The starting design is an antibody Fv that sits across helices and loops of an Spx/MgsR family RNA polymerase-binding regulatory protein from a Tissierellia bacterium. Every structure and binding outcome here comes from computation rather than experiment.

Target sequence: MTRLFCIDRCTTCQAAKKDLKERGVAYDSIDLKTDPPTKEELTRWIKQHPRGIAAFFNTSGILYRELDMKTKRKELSEEELVELLSSEGMLVKRPILEYQGEVIVGYKKEMYEDFFDAK

Starting design: VH: QVQLVESGGGVVQPGRSLRLSCAASGFTVYDYNMHWVRQAPGKGLEWVAVMAGESYLTDYVDSVKGRFTISRDNSKNTLYLQMNRLRAEDTAVYYCARLEISFSRKYSSSSEIRRDVWGQGTTVTVSS VL: DIQMTQSPSSLSASVGDRVTITCRASQGIDDDLGWYQQKPGKAPKRLIYAADILESGVPSRFSGSGSGTEFTLTISSVQPEDFVTYYCLQLFQLPFTFGGGTKVEIK

Here is the predicted structure of the unmutated complex.
Amino acid sequence: MTRLFCIDRCTTCQAAKKDLKERGVAYDSIDLKTDPPTKEELTRWIKQHPRGIAAFFNTSGILYRELDMKTKRKELSEEELVELLSSEGMLVKRPILEYQGEVIVGYKKEMYEDFFDAK
Amino acid sequence: QVQLVESGGGVVQPGRSLRLSCAASGFTVYDYNMHWVRQAPGKGLEWVAVMAGESYLTDYVDSVKGRFTISRDNSKNTLYLQMNRLRAEDTAVYYCARLEISFSRKYSSSSEIRRDVWGQGTTVTVSS
Amino acid sequence: DIQMTQSPSSLSASVGDRVTITCRASQGIDDDLGWYQQKPGKAPKRLIYAADILESGVPSRFSGSGSGTEFTLTISSVQPEDFVTYYCLQLFQLPFTFGGGTKVEIK
């Protein structure tokens, strides 16, 4: 129902978990390393996000730089990029909160406030 | 052939309301992030609002928050901008746009995926 | 909000000149930047997306470069139809924001 995609020892992930706890929102914690989002989940989320697929890349990550994803993402189709994100969880921007079928990517206190206040 | 056509502009007094329409053809509005962009006479472009594809997520430039509402009617394949409590500074040409956010040069899924689509605009004049 | 500082606000050029327009973002926006051309009385037209990818059907004399905070649109040899206004648009963070525009005028 409610899922939070994260990795261990992630500061923004810990901030998101604290925020959800303070709101009394129960959630399943999903480890991005072992259980990245599926292609179907990513395809759905990309259509919902105003920034599209760009929102889902961890552009500051080591793997992003090592794979030269800045170049590679321009030469791959959206389907190929979704395949990469679903197979390489360390390329995925974190945290991802899925709540009531909607998705938020990243963490800022104001962003969570706006999202939950609209509920 | 992909097209957006705006309508509903006009001359209104400050404090009044107006609803703009943006009829789409050649694609399904629900599937895409849809935007309103405006341009005051002799001025630059200003982004106004977005309605996210396949959702009801919206956002607005601060100057219109609480006054403007973006919406869509999927049965009519039409995007709307409800403009309440209009001010003189809202005077502008209003464009409806599909702003495609893609990074790929590769066209394998569709040649239309990376194309921006803009209407020709509808003029709103707010004056006493 | 991300401020886009576009320069110059206007410039004069002769047909055949190389024209360079810049946009600076108030914070990093990766390469989430588009370049738009607007003819008087017409809707904007996208020339460049993702900072450096040329839109289909746009002449090869247009090119984009940059990432992070500094971006450049270049017209390698300005043609008569290019004496119009250009805008950058950041698509990194809502609210999306345009640069102030650059009017390219014939000398």

Binder residues are marked HC (heavy chain) or LC (light chain), and unmarked residues are the target's. Numbering runs sequentially along each chain.

CDR-H2 lies against K47, Q48 and P50, while CDR-H3 follows the stretch from R73 to E80. Light-chain aspartates form salt bridges with R51, R73 and K74. Each candidate is compared with the reference, the best design so far.

Q: What do the swaps HC F103Q and LC I53S do together?

A: Predicted affinity falls. In the reference, HC F103 rests against the target's I53, A54 and R73, and LC I53 against K74. Both swaps replace hydrophobic side chains with polar ones, but the candidate cannot be placed reliably, so its contacts are unknown.

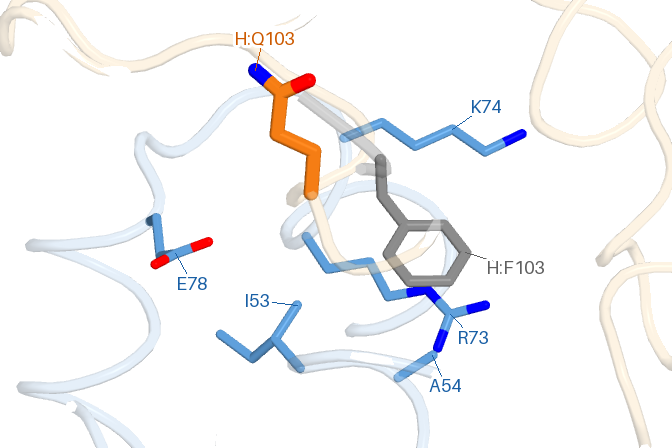
HC F103Q overlaid on the reference pose near target I53, A54 and R73, with the old side chain gray, the new one orange and target residues blue. Throughout, dashed lines are the polar contacts of just the one model drawn; a bond that most other predictions lack is treated as absent in the text.

Q: What about HC S108D, in CDR-H3?

A: The modelled interaction gets weaker. The serine has no stable target contact and the aspartate version has no dependable pose, so contacts do not explain the result.

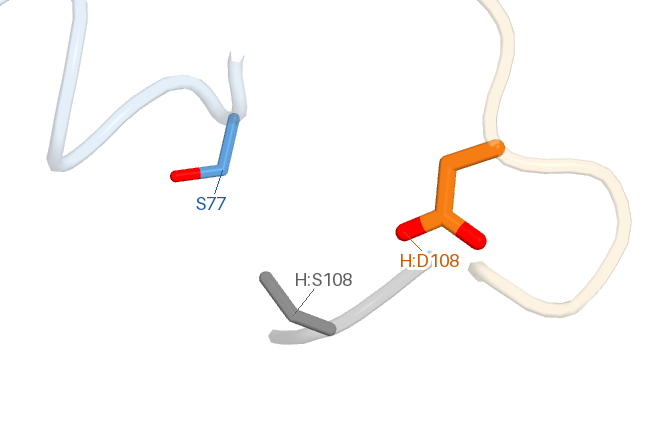
HC S108D overlaid on the reference pose, near S77.

Q: How does HC E54Q, in CDR-H2, fare?

A: Predicted affinity rises sharply, and this becomes the reference. The glutamate's salt bridge to K47 disappears, while the glutamine lies against both K47 and Q48. A neutral amide may fit better because it keeps the same reach at a lower cost of shedding water.

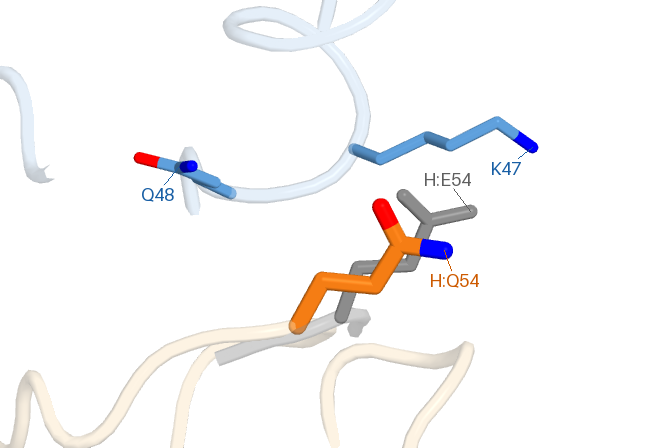
HC E54Q beside K47 and Q48.

Q: What follows from HC F103Y with HC S104Y?

A: The pair is expected to reduce affinity greatly. HC F103 nestles among target I53, A54, F57, R73 and L81, and HC S104 hydrogen-bonds to the L76 backbone. Tyrosines may crowd this part of CDR-H3, though no reliable pose shows it.

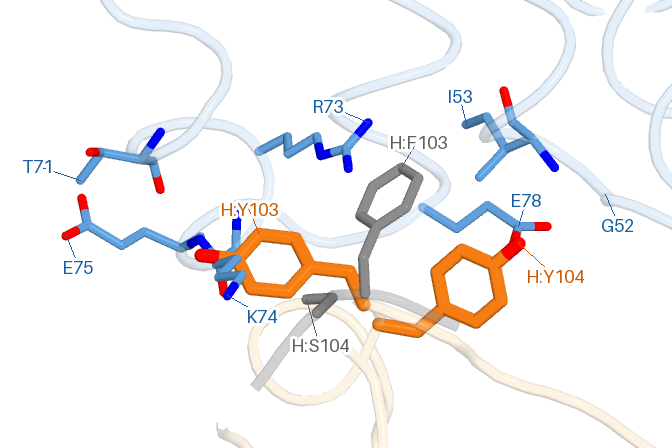
HC F103Y and HC S104Y overlaid on the reference pose, near target I53, R73 and K74.

Q: And HC N33D, HC G53D and LC D31T?

A: Predicted affinity falls steeply. In the reference, HC N33 bonds to the H49 backbone, HC G53 grazes K47 and Q48, and LC D31 pairs with R73 and K74. Crowding or lost charge pairing could matter, but the new placement is uncertain.

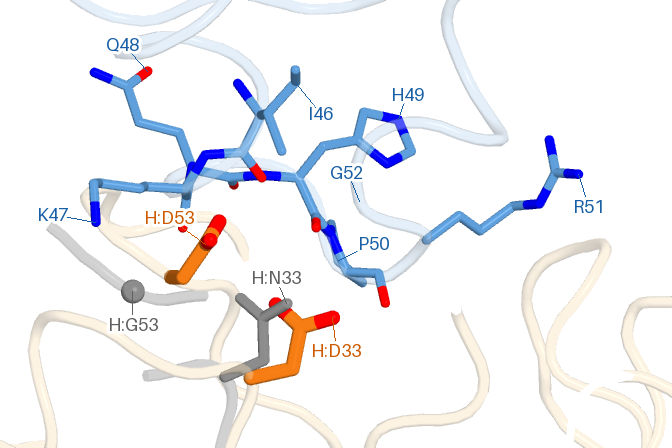
HC N33D and HC G53D overlaid on the reference pose, near K47, Q48, H49 and P50.

Q: What happens when HC L57F accompanies HC F103Q?

A: The modelled interaction gets stronger, and both swaps are carried forward. In CDR-H2, the leucine touches E102 and F115, whereas HC F57 rests on P50, a good partner for an aromatic ring. HC Q103 trades hydrophobic packing for a hydrogen bond to R73. HC S104 and LC D31 settle against K74, and LC D31 loses its salt bridge to R73. Neither swap can be credited alone, and HC F103Q also appears in the first candidate, where predicted affinity falls.

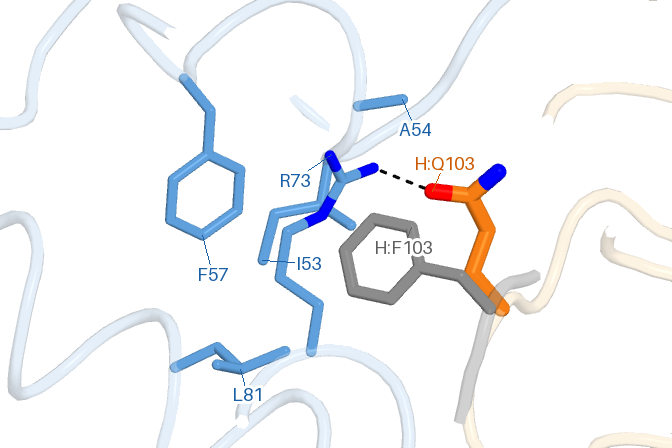
HC F103Q among target I53, A54, F57, R73 and L81.

Q: What does HC S108D do on this reference?

A: Predicted affinity holds about level, and the swap is not kept. The serine now hydrogen-bonds to E79. Aspartate bonds to S77 and the backbone of E78 and E79, but repulsion from those glutamates may offset the gain.

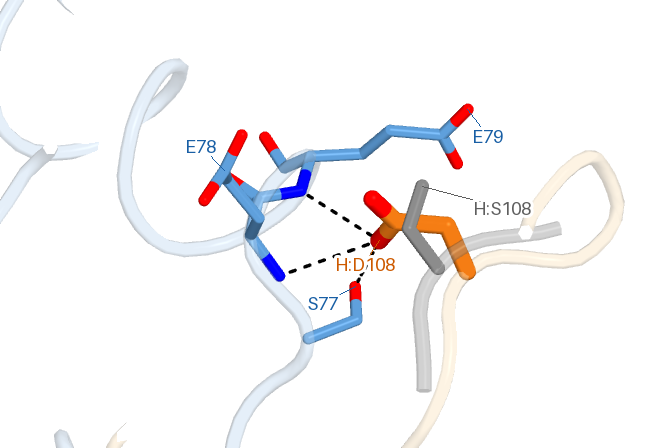
HC S108D beside S77, E78 and E79.

Q: How about LC D30L, in CDR-L1?

A: The modelled interaction is essentially unchanged, so the reference stays. Leucine lies against T59, which the aspartate only brushes, while HC I101 loses contact with G52.

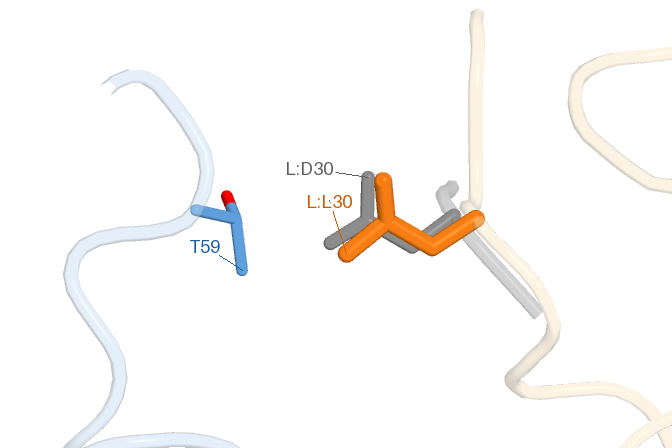
LC D30L beside T59.

Q: What comes of combining HC N33V, LC D31Q and LC L94I?

A: Little change in affinity is expected, and none is kept. HC V33 exchanges hydrogen bonds to the H49 and P50 backbone for packing against P50. LC Q31 holds K74 by a hydrogen bond instead of a salt bridge, and LC I94 stays on P50. New CDR-H2 contacts with K47 and Q48 may compensate for the lost bonds.

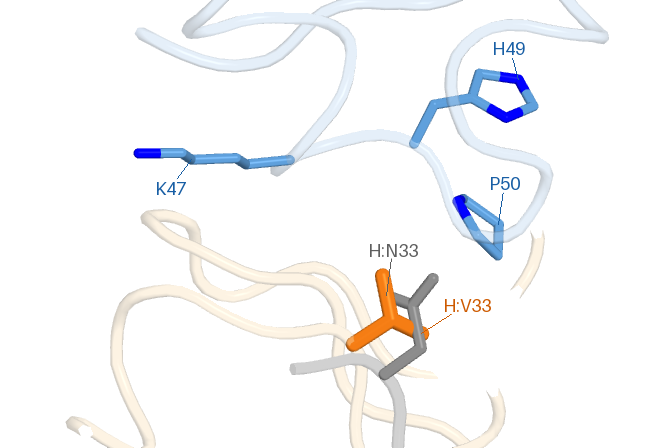
HC N33V near K47, H49 and P50.

Q: And HC N33V alone?

A: Again predicted affinity is steady, and the reference stands. Valine rests on P50, HC A52 meets Q48, and HC G53 bonds backbone to backbone with K47, while CDR-H3 loses some packing against G52 and K74. This CDR-H1 position seems to accept either polar or nonpolar contact.

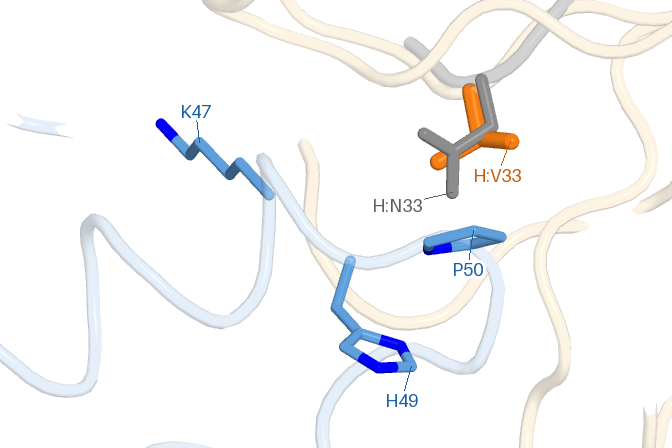
The single swap HC N33V, with K47, H49 and P50.

Q: What is the effect of HC Y56W with LC D52I?

A: They are expected to reduce affinity. HC W56 gains a hydrogen bond from its backbone to E102, which the tyrosine hardly reaches. LC I52 replaces a salt bridge to K74 with simple packing, and LC A50 loses its bond to that lysine. Depriving K74 of polar partners is a plausible cause.

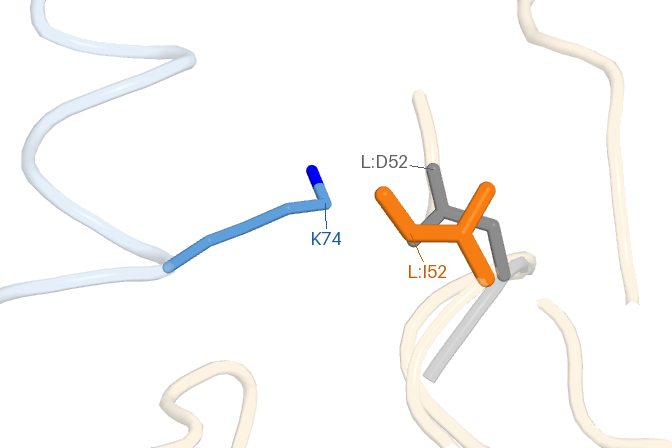
LC D52I beside K74.

Q: How do HC Q54G, HC I101V and LC L91V fare?

A: The modelled interaction gets much weaker. HC G54 gives up K47, HC V101 keeps R51 but loses G52, and LC V91 remains marginal to R51. HC Q103 and HC S104 also lose their bonds to R73 and K74, respectively. Shortening these side chains together probably loosens the fit.

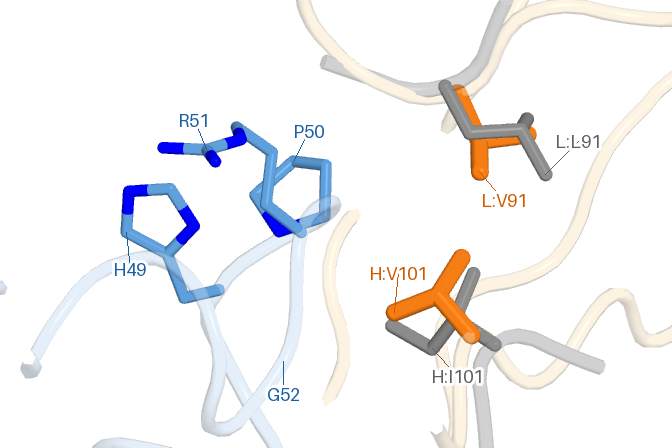
HC I101V and LC L91V near P50, R51 and G52.

Q: What about HC S104E, LC D30L and LC A50N?

A: Predicted affinity falls a long way, and no trustworthy pose emerges. In the reference, HC S104 bonds to the K74 and L76 backbone, and the LC A50 backbone bonds to K74. Since LC D30L alone is neutral, suspicion falls on enlarging those small residues.

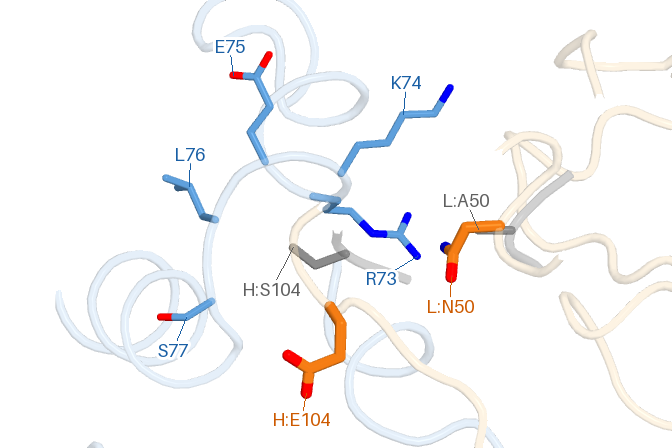
HC S104E and LC A50N near K74, E75 and L76.

Q: What does HC I101M do alongside LC D52S?

A: A large reduction in affinity is expected. Methionine alters the shape that meets R51 and G52, and serine cannot keep the salt bridge to K74. Either could contribute, but the candidate's pose is unresolved.

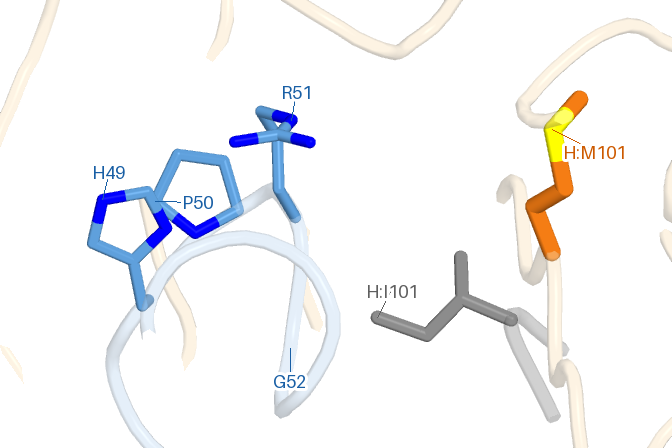
HC I101M near P50, R51 and G52.

Q: And HC Y107R, LC I53V and LC L91F?

A: The modelled interaction gets far weaker. HC R107 and LC F91 only skim S77 and R51, respectively, like the residues they replace. The shorter LC V53 largely withdraws from K74, and packing elsewhere against R51, G52 and K74 is lost, suggesting a broader disturbance.

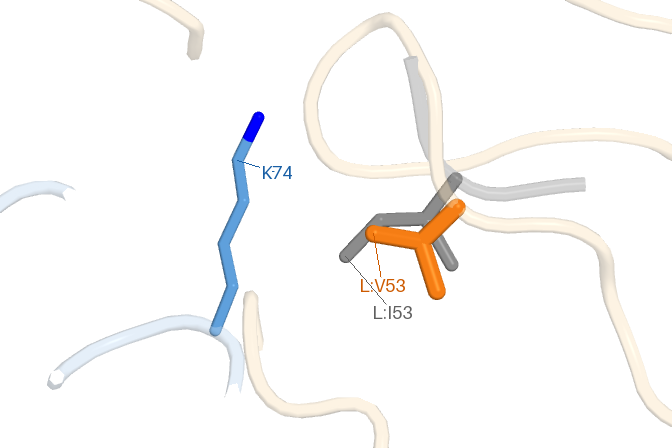
LC I53V beside K74.

Q: What results from HC I101T, HC R115E and LC D30L?

A: Together they are expected to enhance affinity, and the candidate becomes the reference. HC T101 keeps R51 but not G52, LC L30 lies against T59, and packing against R51 shifts from LC F92 to LC F96. Neither HC R115 nor HC E115 has a stable target contact, though added negative charge might suit this lysine- and arginine-rich site. The contacts single out no cause.

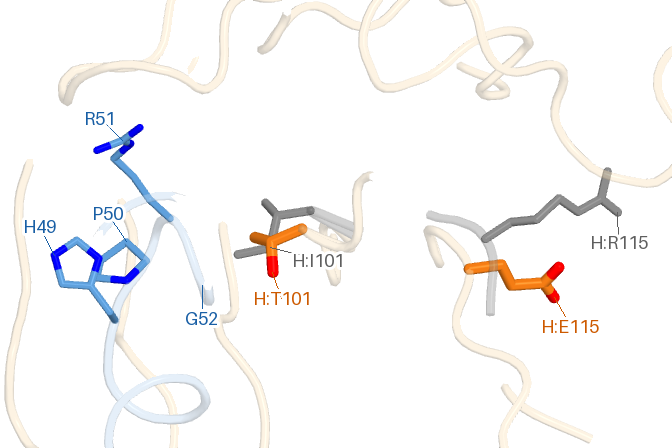
HC I101T and HC R115E, shown with P50, R51 and G52.

Q: What happens with HC F57L, LC F92Y and LC F96H?

A: Predicted affinity falls sharply, and the reference stays. In the reference, HC F57 rests on P50, while in CDR-L3 the LC F92 backbone hydrogen-bonds to R51 and LC F96 lies against it. Removing the ring beside P50 or making those beside R51 more polar may disturb this packing, but without a reliable pose the cause remains open.

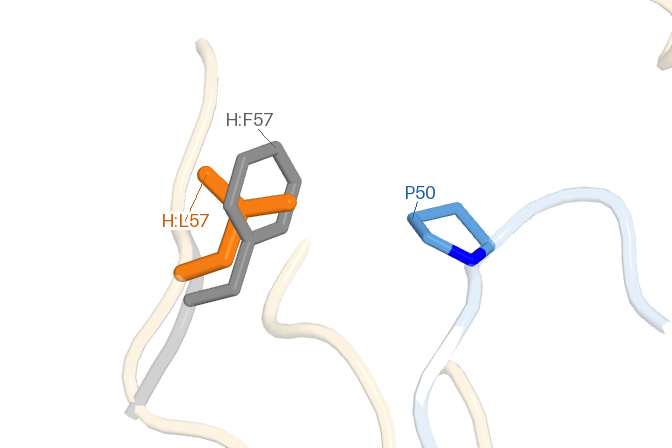
HC F57L overlaid on the reference pose, beside P50.

The best design overall carries HC E54Q, HC L57F, HC I101T, HC F103Q, HC R115E and LC D30L. It has a confidently modelled interface and predicted affinity far above the start.

Final design: VH: QVQLVESGGGVVQPGRSLRLSCAASGFTVYDYNMHWVRQAPGKGLEWVAVMAGQSYFTDYVDSVKGRFTISRDNSKNTLYLQMNRLRAEDTAVYYCARLETSQSRKYSSSSEIREDVWGQGTTVTVSS VL: DIQMTQSPSSLSASVGDRVTITCRASQGILDDLGWYQQKPGKAPKRLIYAADILESGVPSRFSGSGSGTEFTLTISSVQPEDFVTYYCLQLFQLPFTFGGGTKVEIK

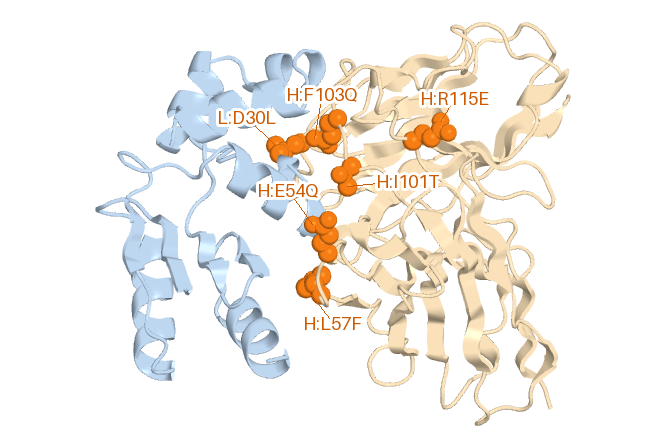
The final complex, with the target pale blue, the binder pale orange and side chains that differ from the start as orange spheres.

The predictions favor a binder that surrounds K74 and R51 with both charge and packing. LC D31 and LC D52 pair with K74 while LC I53 lies against it, and LC D32 pairs with R51 while HC T101 and LC F96 flank it. P50 takes nonpolar partners such as HC F57 and LC L94. Beside K47, neutral HC Q54 is preferred to glutamate, the only gain traced to a single swap. In CDR-H3, HC Q103 hydrogen-bonds to R73, small HC S104 reaches the target backbone, and basic HC R105 and HC K106 meet E75 and E80.

The predictions argue against enlarging HC S104 or LC A50, shortening LC I53, removing the charge of LC D52 and replacing the phenylalanines around P50 and R51, although each warning rests on combined swaps. Acid at HC S108, next to E78 and E79, brings no predicted benefit.